# Fitting a minibinder to an ADP-ribosyltransferase

How can a small protein cover a surface where greasy side chains sit beside charged ones? The target, an ADP-ribosyltransferase, poses this problem: burying its leucines and valine is favorable, but taking water away from its acids carries a price. Every structure and binding outcome here is computed, and none comes from an experiment.

Target sequence: MTTWWHGGRFPADGLLIPQPMMRSGRPGDGWVYITSERDLAATYAATLRGAWLMQVEPVGDIEPDPESRLDTSFRCRSARVLRRYTLSRAELEQRRAVMASLGITP

Starting binder: MKVKSKEDRKQLLKLLKIASEIAGGPIVIKVKKEDITKGAPFNLLGKEFTLEEIIEVLKENGIPYKVKEV

Computed backbone of the complex, before any changes:
């Protein structure tokens, strides 16, 4: 059994659906992005304003993310939020510091 | 420089891929001038890597990057 994660804004009704605008500023592509790599989702949660670490269950089929260099990155048409987590201050600071060293700031 | 385990290199690669994906462009490695001359390691999630080790992994995997002196 694979555990799926998402780092992003918490949906009010607990259902992640494709957004009309991606966080990169590009138009939405009709997909919800999920990962089996908790570290990726937790890093999104630590570095994006207003983001949460969420455990999710994809609704329907999943397929690999064709643009990711990570073999743990997938996409689906919707996903149900099973749980959301608040990262500790220590984890937030550690993940933010690492990303800042690599040129990524919140 | 110490020989890194295969597991340590794998973790570094994972971290760099995560950073590349979040950046959406080249990773910008910020290095103080004095740290370059002393060879000071980077502390990434509690593990230490040299700039040389980081660049080697980036090059081997085609991950775009820049080095910026601060």
């Amino acid at each position: 059994m694979t555990t799926w994660w998402h780092g992003g804004r918490f949906p009010a009704d607990g259902l992640l659906i494709p957004q009309p605008m991606m966080r990169s500023g590009r138009p939405g592509d009709g997909w919800v992005y999920i990962t089996s790599e908790r570290d990726l989702a937790a890093t999104y949660a630590a570095t994006l304003r207003g983001a949460w670490l969420m455990q999710v269950e994809p609704v329907g089929d999943i397929e690999p993310d064709p643009e990711s260099r990570l073999d743990t990155s997938f996409r689906c048409r919707s996903a149900r939020v099973l749980r959301r987590y608040t990262l500790s201050r220590a984890e937030l600071e550690q993940r933010r510091a690492v990303m800042a060293s690599l040129g990524i700031t919140p | 420089m110490k020989v890194k385990s295969k597991e340590d290199r794998k973790q570094l690669l994972k971290l760099l891929k995560i950073a590349s994906e979040i950046a959406g462009g080249p990773i910008v490695i910020k290095v103080k001038k004095e740290d370059i001359t002393k060879g000071a390691p980077f502390n990434l999630l509690g593990k230490e890597f040299t700039l040389e080790e980081i660049i080697e992994v980036l090059k081997e995997n085609g991950i775009p990057y820049k080095v910026k002196e601060v």

The 70-residue binder lays its first helix across the site and pairs its first strand with the target's backbone. Each design makes one or more swaps in the incumbent, the best binder so far.

## 1. K17G, L44P and P64N

Do these swaps disrupt association with the target?

Result: Yes, predicted association is weaker, and the starting binder stays.

Binder Lys17, in the first helix, lay against target Arg69 and Leu70 and hydrogen-bonded to the Arg69 backbone. Binder Leu44 and Pro64 only grazed the target. The variant cannot be placed reliably. Glycine can loosen a helix and proline can break a strand, so several causes are plausible.

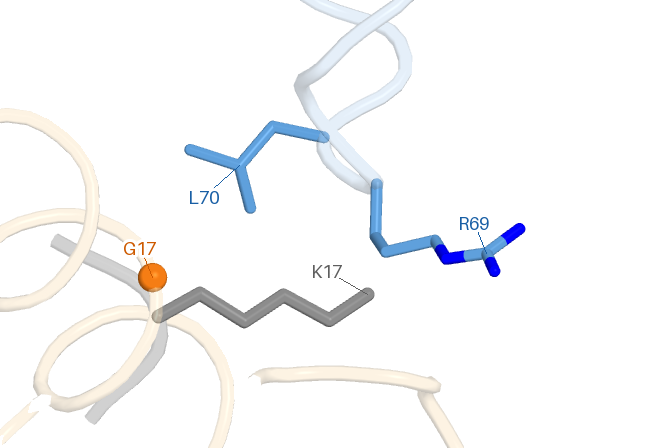
K17G, with the old side chain gray, the new residue orange, and target Arg69 and Leu70 blue. Only one of the repeated predictions is pictured each time, with dashes for its possible hydrogen bonds; the discussion ignores those that don't recur across predictions.

## 2. E21K

What is the binding consequence of E21K?

Result: Greatly reduced predicted binding, so the swap is dropped.

Binder Glu21, in the first helix, sits near target Asp65, and a positive charge might seem a better neighbor. But the glutamate also hydrogen-bonds to target Ser68, and with lysine no dependable binding arrangement emerges. Accepting that hydrogen bond may matter more than relieving the repulsion.

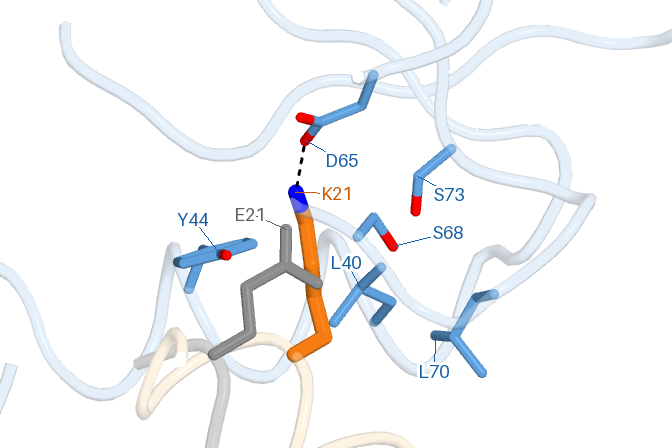
E21K among target Leu40, Tyr44, Asp65, Ser68, Leu70 and Ser73.

## 3. E21L and A23M

Does this pair cost us anything in binding?

Result: Yes, much predicted binding is lost, and the incumbent remains.

Leucine cannot reproduce the bond from binder Glu21 to target Ser68, while methionine adds bulk where binder Ala23 met target Ile104. Either could explain why the binder's placement becomes uncertain.

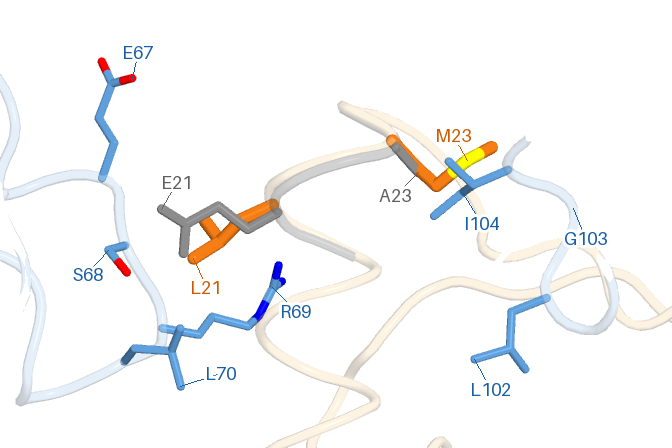
E21L and A23M laid onto the earlier pose, near target Ser68, Leu70, Leu102 and Ile104.

## 4. V28S

Imagine a binder that differs from the incumbent only by V28S. How would its affinity compare?

Result: Predicted affinity is higher, and this design becomes the incumbent.

Binder position 28, in the first strand, forms backbone hydrogen bonds with target Leu102 and Gly103 with either side chain. Binder Ile27 actually loses its packing against target Leu102, so the contacts do not explain the gain.

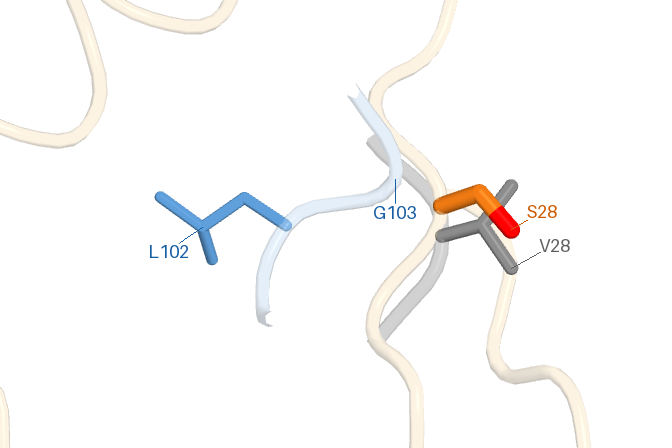
V28S beside target Leu102 and Gly103.

## 5. S28V and I29A

Plainly, do these swaps help or harm binding?

Result: They harm predicted binding severely, and neither is kept.

The restored valine retains the backbone pairing, but binder Lys30 loses its backbone bond to target Ser101. Binder Ile29 only brushed target Ser101 and Leu102, so its role may be to brace the strand. Undoing the previous gain probably contributes too.

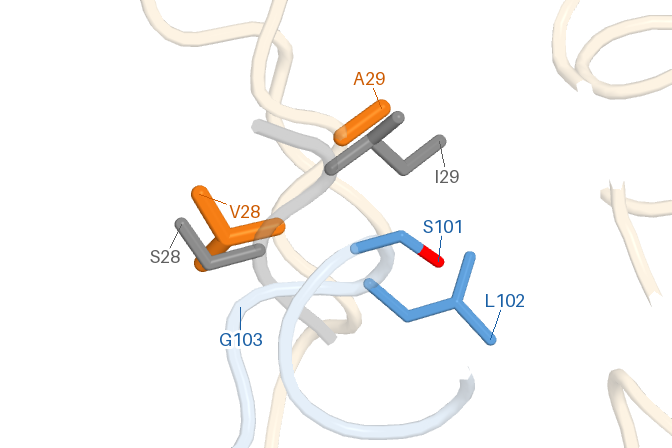
S28V and I29A beside target Ser101, Leu102 and Gly103.

## 6. L15M and I18F

How should this variant rank against the incumbent?

Result: Below it in predicted binding, so it is set aside.

In the binder's first helix, Met15 meets target Val98 as leucine did. Binder Ile18 rested against target Asp39, Leu40 and Thr43, whereas phenylalanine leaves Thr43 and reaches Glu37 and Leu70. The ring may fit less snugly despite its reach, though its effect is not isolated.

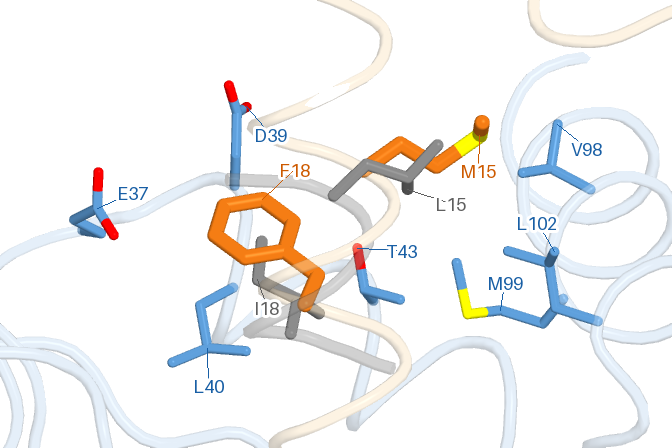
I18F and L15M with target Glu37, Asp39, Leu40, Thr43 and Val98.

## 7. P41I

Does P41I disrupt the binder's association with the target?

Result: Yes, modelled association weakens, and the incumbent stands.

Neither residue at this position in the binder's second strand touches the target consistently. Elsewhere, binder Ile27 regains target Leu102, while binder Lys30 loses its backbone bond to target Ser101. This suggests an indirect effect on the first strand.

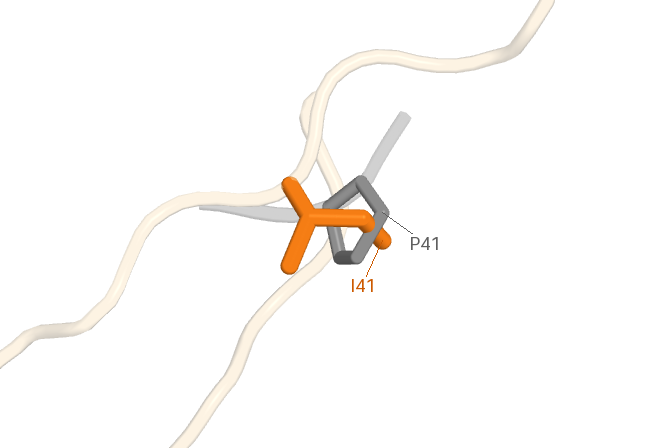
P41I, with no target residue close enough to draw.

## 8. P26K and L58A

How would you summarise the effect of this pair?

Result: Enhanced predicted binding, and both swaps are carried forward.

Binder position 26 lies in a loop and 58 in the third helix, and neither holds a target contact before or after. Binder Leu44 now settles against target Val98, perhaps through a small adjustment of the fold. Neither swap can be credited alone.

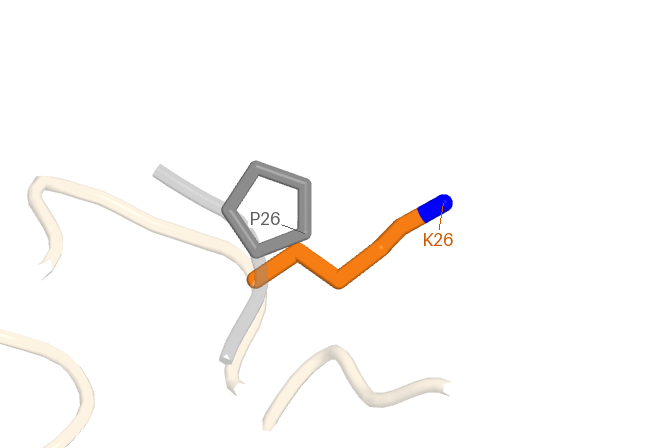
P26K, with no target residue near enough to show.

## 9. I36K, P41I and L45D

Do these swaps cost us any binding?

Result: No, predicted binding improves, and all three enter the incumbent.

Binder Leu45, in a loop, leaned on target Gln94 and Val98. Aspartate trades that packing for a hydrogen bond to Gln94, whose amide suits a carboxylate. Binder positions 36 and 41 remain without lasting target contacts. The new bond may help, but it is not tested alone. Notice that P41I was unfavorable by itself, so its companions either outweigh or alter its effect.

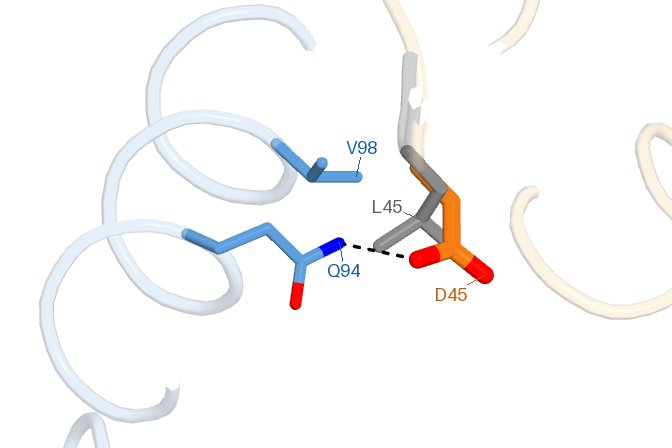
L45D beside target Gln94 and Val98.

## 10. L16F, S28E and D45P

Picture the incumbent with only these swaps. How would its affinity compare?

Result: Predicted affinity is far lower, so none is adopted.

Binder Phe16 keeps leucine's contact with target Leu102, and binder Glu28 keeps the backbone pairing while pressing against target Gly103. However, proline gives up the hydrogen bond to target Gln94, and binder Lys30 loses both its bond and its packing with target Ser101. Binder Phe42 now meets that serine, apparently without compensating.

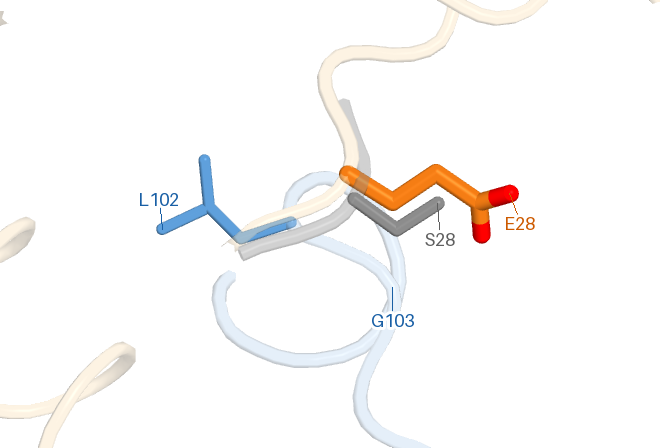
S28E beside target Leu102 and Gly103.

## 11. A19E, E21R and I27Y

Put simply, does this combination help or harm?

Result: It does great harm to predicted binding and is discarded.

Binder Ala19 nestled against target Met99 and Leu102, a greasy setting likely to resist glutamate. Binder Glu21 by now hydrogen-bonds to target Ser68 and Ser73, an acceptor role arginine cannot fill. Binder Ile27 only skimmed target Leu102. The variant yields no trustworthy complex, so these explanations remain inferences.

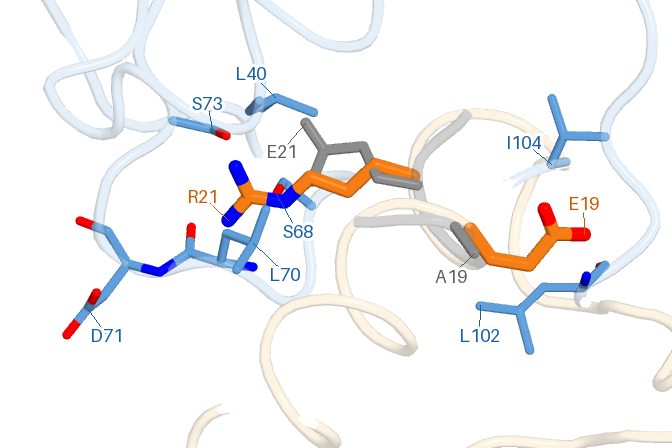
E21R and A19E laid onto the earlier pose, near target Ser68, Ser73, Leu102 and Ile104.

## 12. D8E and K59E

Where does this design rank against the incumbent?

Result: About level in predicted binding, and the incumbent is retained.

These positions, in the binder's first and third helices, have no persistent target contact in either version. That may be why even a charge reversal passes with little effect.

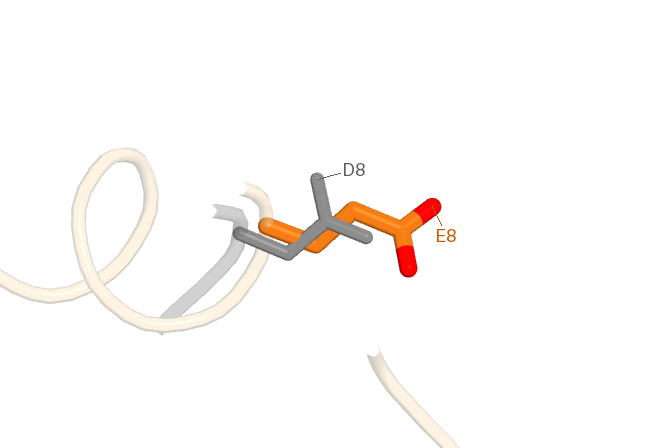
D8E, with no target residue within drawing distance.

## 13. L15F and I18M

Does this pair disrupt association?

Result: Yes, predicted association is strongly disrupted, and both swaps are dropped.

Binder Leu15 touched target Val98, but phenylalanine turns to target Leu40 and Thr43. Binder Met18 keeps most of isoleucine's partners, losing target Asp39. Despite new contacts elsewhere, binder Lys14 loses its salt bridge to that aspartate, and binder Ala19 leaves target Met99. Reshaping this helix face seems to unsettle its neighbors.

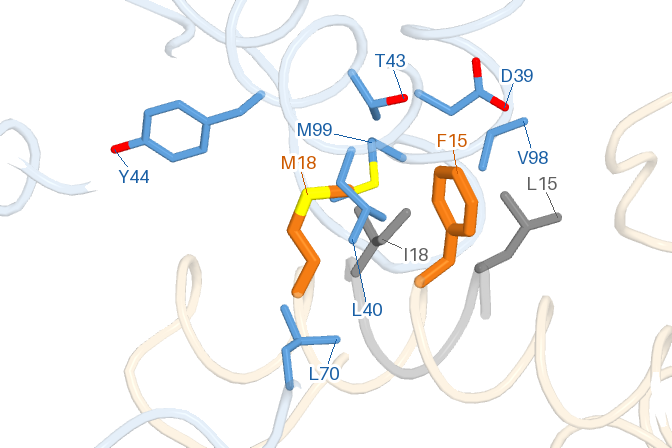
I18M and L15F with target Asp39, Leu40, Thr43, Val98 and Met99.

## 14. K14F and E21R

What do these swaps mean for binding?

Result: Sharply reduced predicted binding, leaving the incumbent in place.

Binder Arg21 forms salt bridges with target Asp65 and Glu67, replacing glutamate's bonds to target Ser68 and Ser73. Binder Phe14 meets target Leu40 and Leu70, surrendering lysine's salt bridges to target Glu37 and Asp39. The whole binder shifts, and the new charge pairs apparently cannot repay the losses.

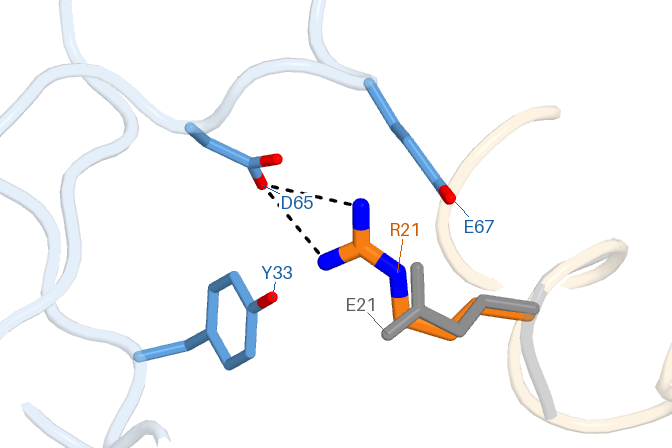
E21R, with the old binder laid onto the new pose, near target Tyr33, Asp65 and Glu67.

## 15. E21I

Does E21I alone cost us anything?

Result: Yes, predicted binding falls, and glutamate stays.

Isoleucine preserves packing with target Leu40 and Leu70 and removes the like charge near target Asp65. Binder Ser20 even gains a hydrogen bond to target Arg69. What disappears is the bonding to target Ser68 and Ser73, whose importance would fit every replacement tried at binder position 21.

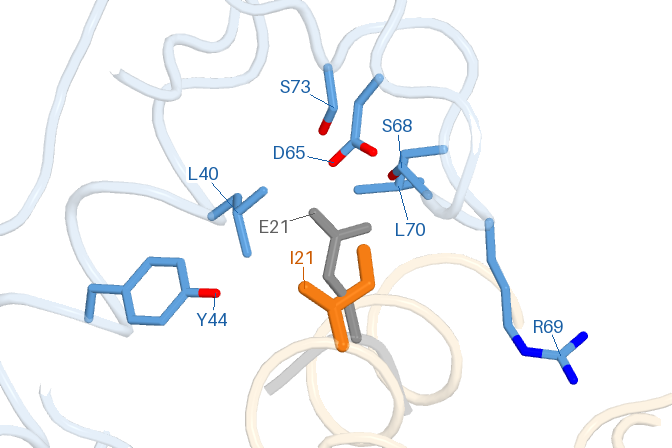
E21I among target Leu40, Asp65, Ser68, Arg69, Leu70 and Ser73.

## 16. I18H and A23G

Suppose only these swaps are made. How would affinity compare?

Result: Expected affinity is lower, and the incumbent holds.

Binder His18 hydrogen-bonds to target Glu37 but lacks isoleucine's contacts with target Thr43 and Met99. Binder Lys14 loses its salt bridge to the same glutamate, suggesting competition. Binder Gly23 grazes target Ile104 as alanine did, though it may loosen the helix.

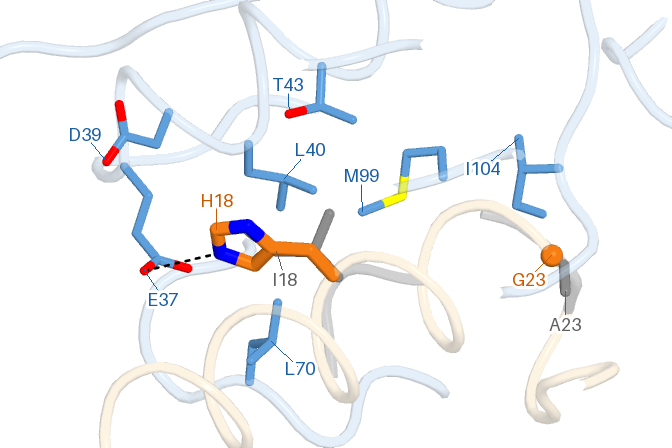
I18H and A23G with target Glu37, Asp39, Leu40, Thr43, Met99 and Ile104.

## The best design and what this target wants

Design 9 is the best overall, with far better predicted binding than the start and a confidently modelled interface. It carries P26K, V28S, I36K, P41I, L45D and L58A.

Final binder: MKVKSKEDRKQLLKLLKIASEIAGGKISIKVKKEDKTKGAIFNLDGKEFTLEEIIEVAKENGIPYKVKEV

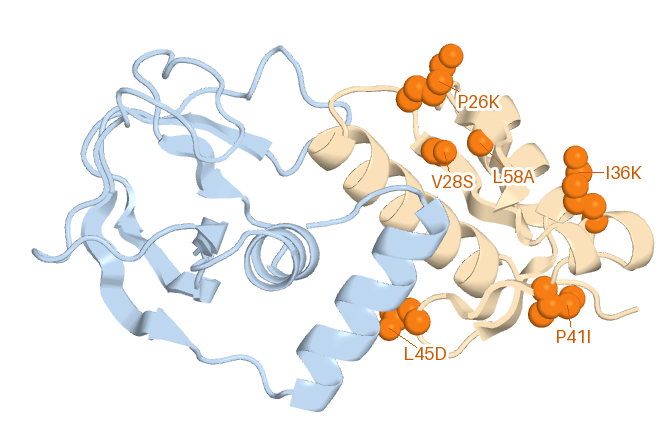
The final complex, with the target pale blue, the binder pale orange and side chains that differ from the start as orange spheres.

The predictions favor a first helix with an aliphatic face. Binder Leu15, Leu16 and a small Ala19 cover target Val98, Met99 and Leu102, while binder Ile18 and Ile22 meet target Leu40 and Thr43. Polar residues flank this face: a positive binder Lys14 for target Glu37 and Asp39, and binder Glu21 for target Ser68 and Ser73. That glutamate has the firmest support, from single swaps.

Beyond the helix, the predictions favor backbone pairing of binder Ser28 and Lys30 with target Ser101 through Gly103, with serine preferred to valine at 28. A hydrophobic binder Leu44 on target Val98 and a hydrogen-bonding binder Asp45 at target Gln94 accompany gains, though neither is isolated.

They argue against putting a positive or greasy residue at binder position 21 merely because an acid is nearby. More tentatively, since the swaps came in groups, they disfavor rings at binder positions 14, 15 and 18, charge at 19, glycine in the first helix, and changes that loosen the strand pairing.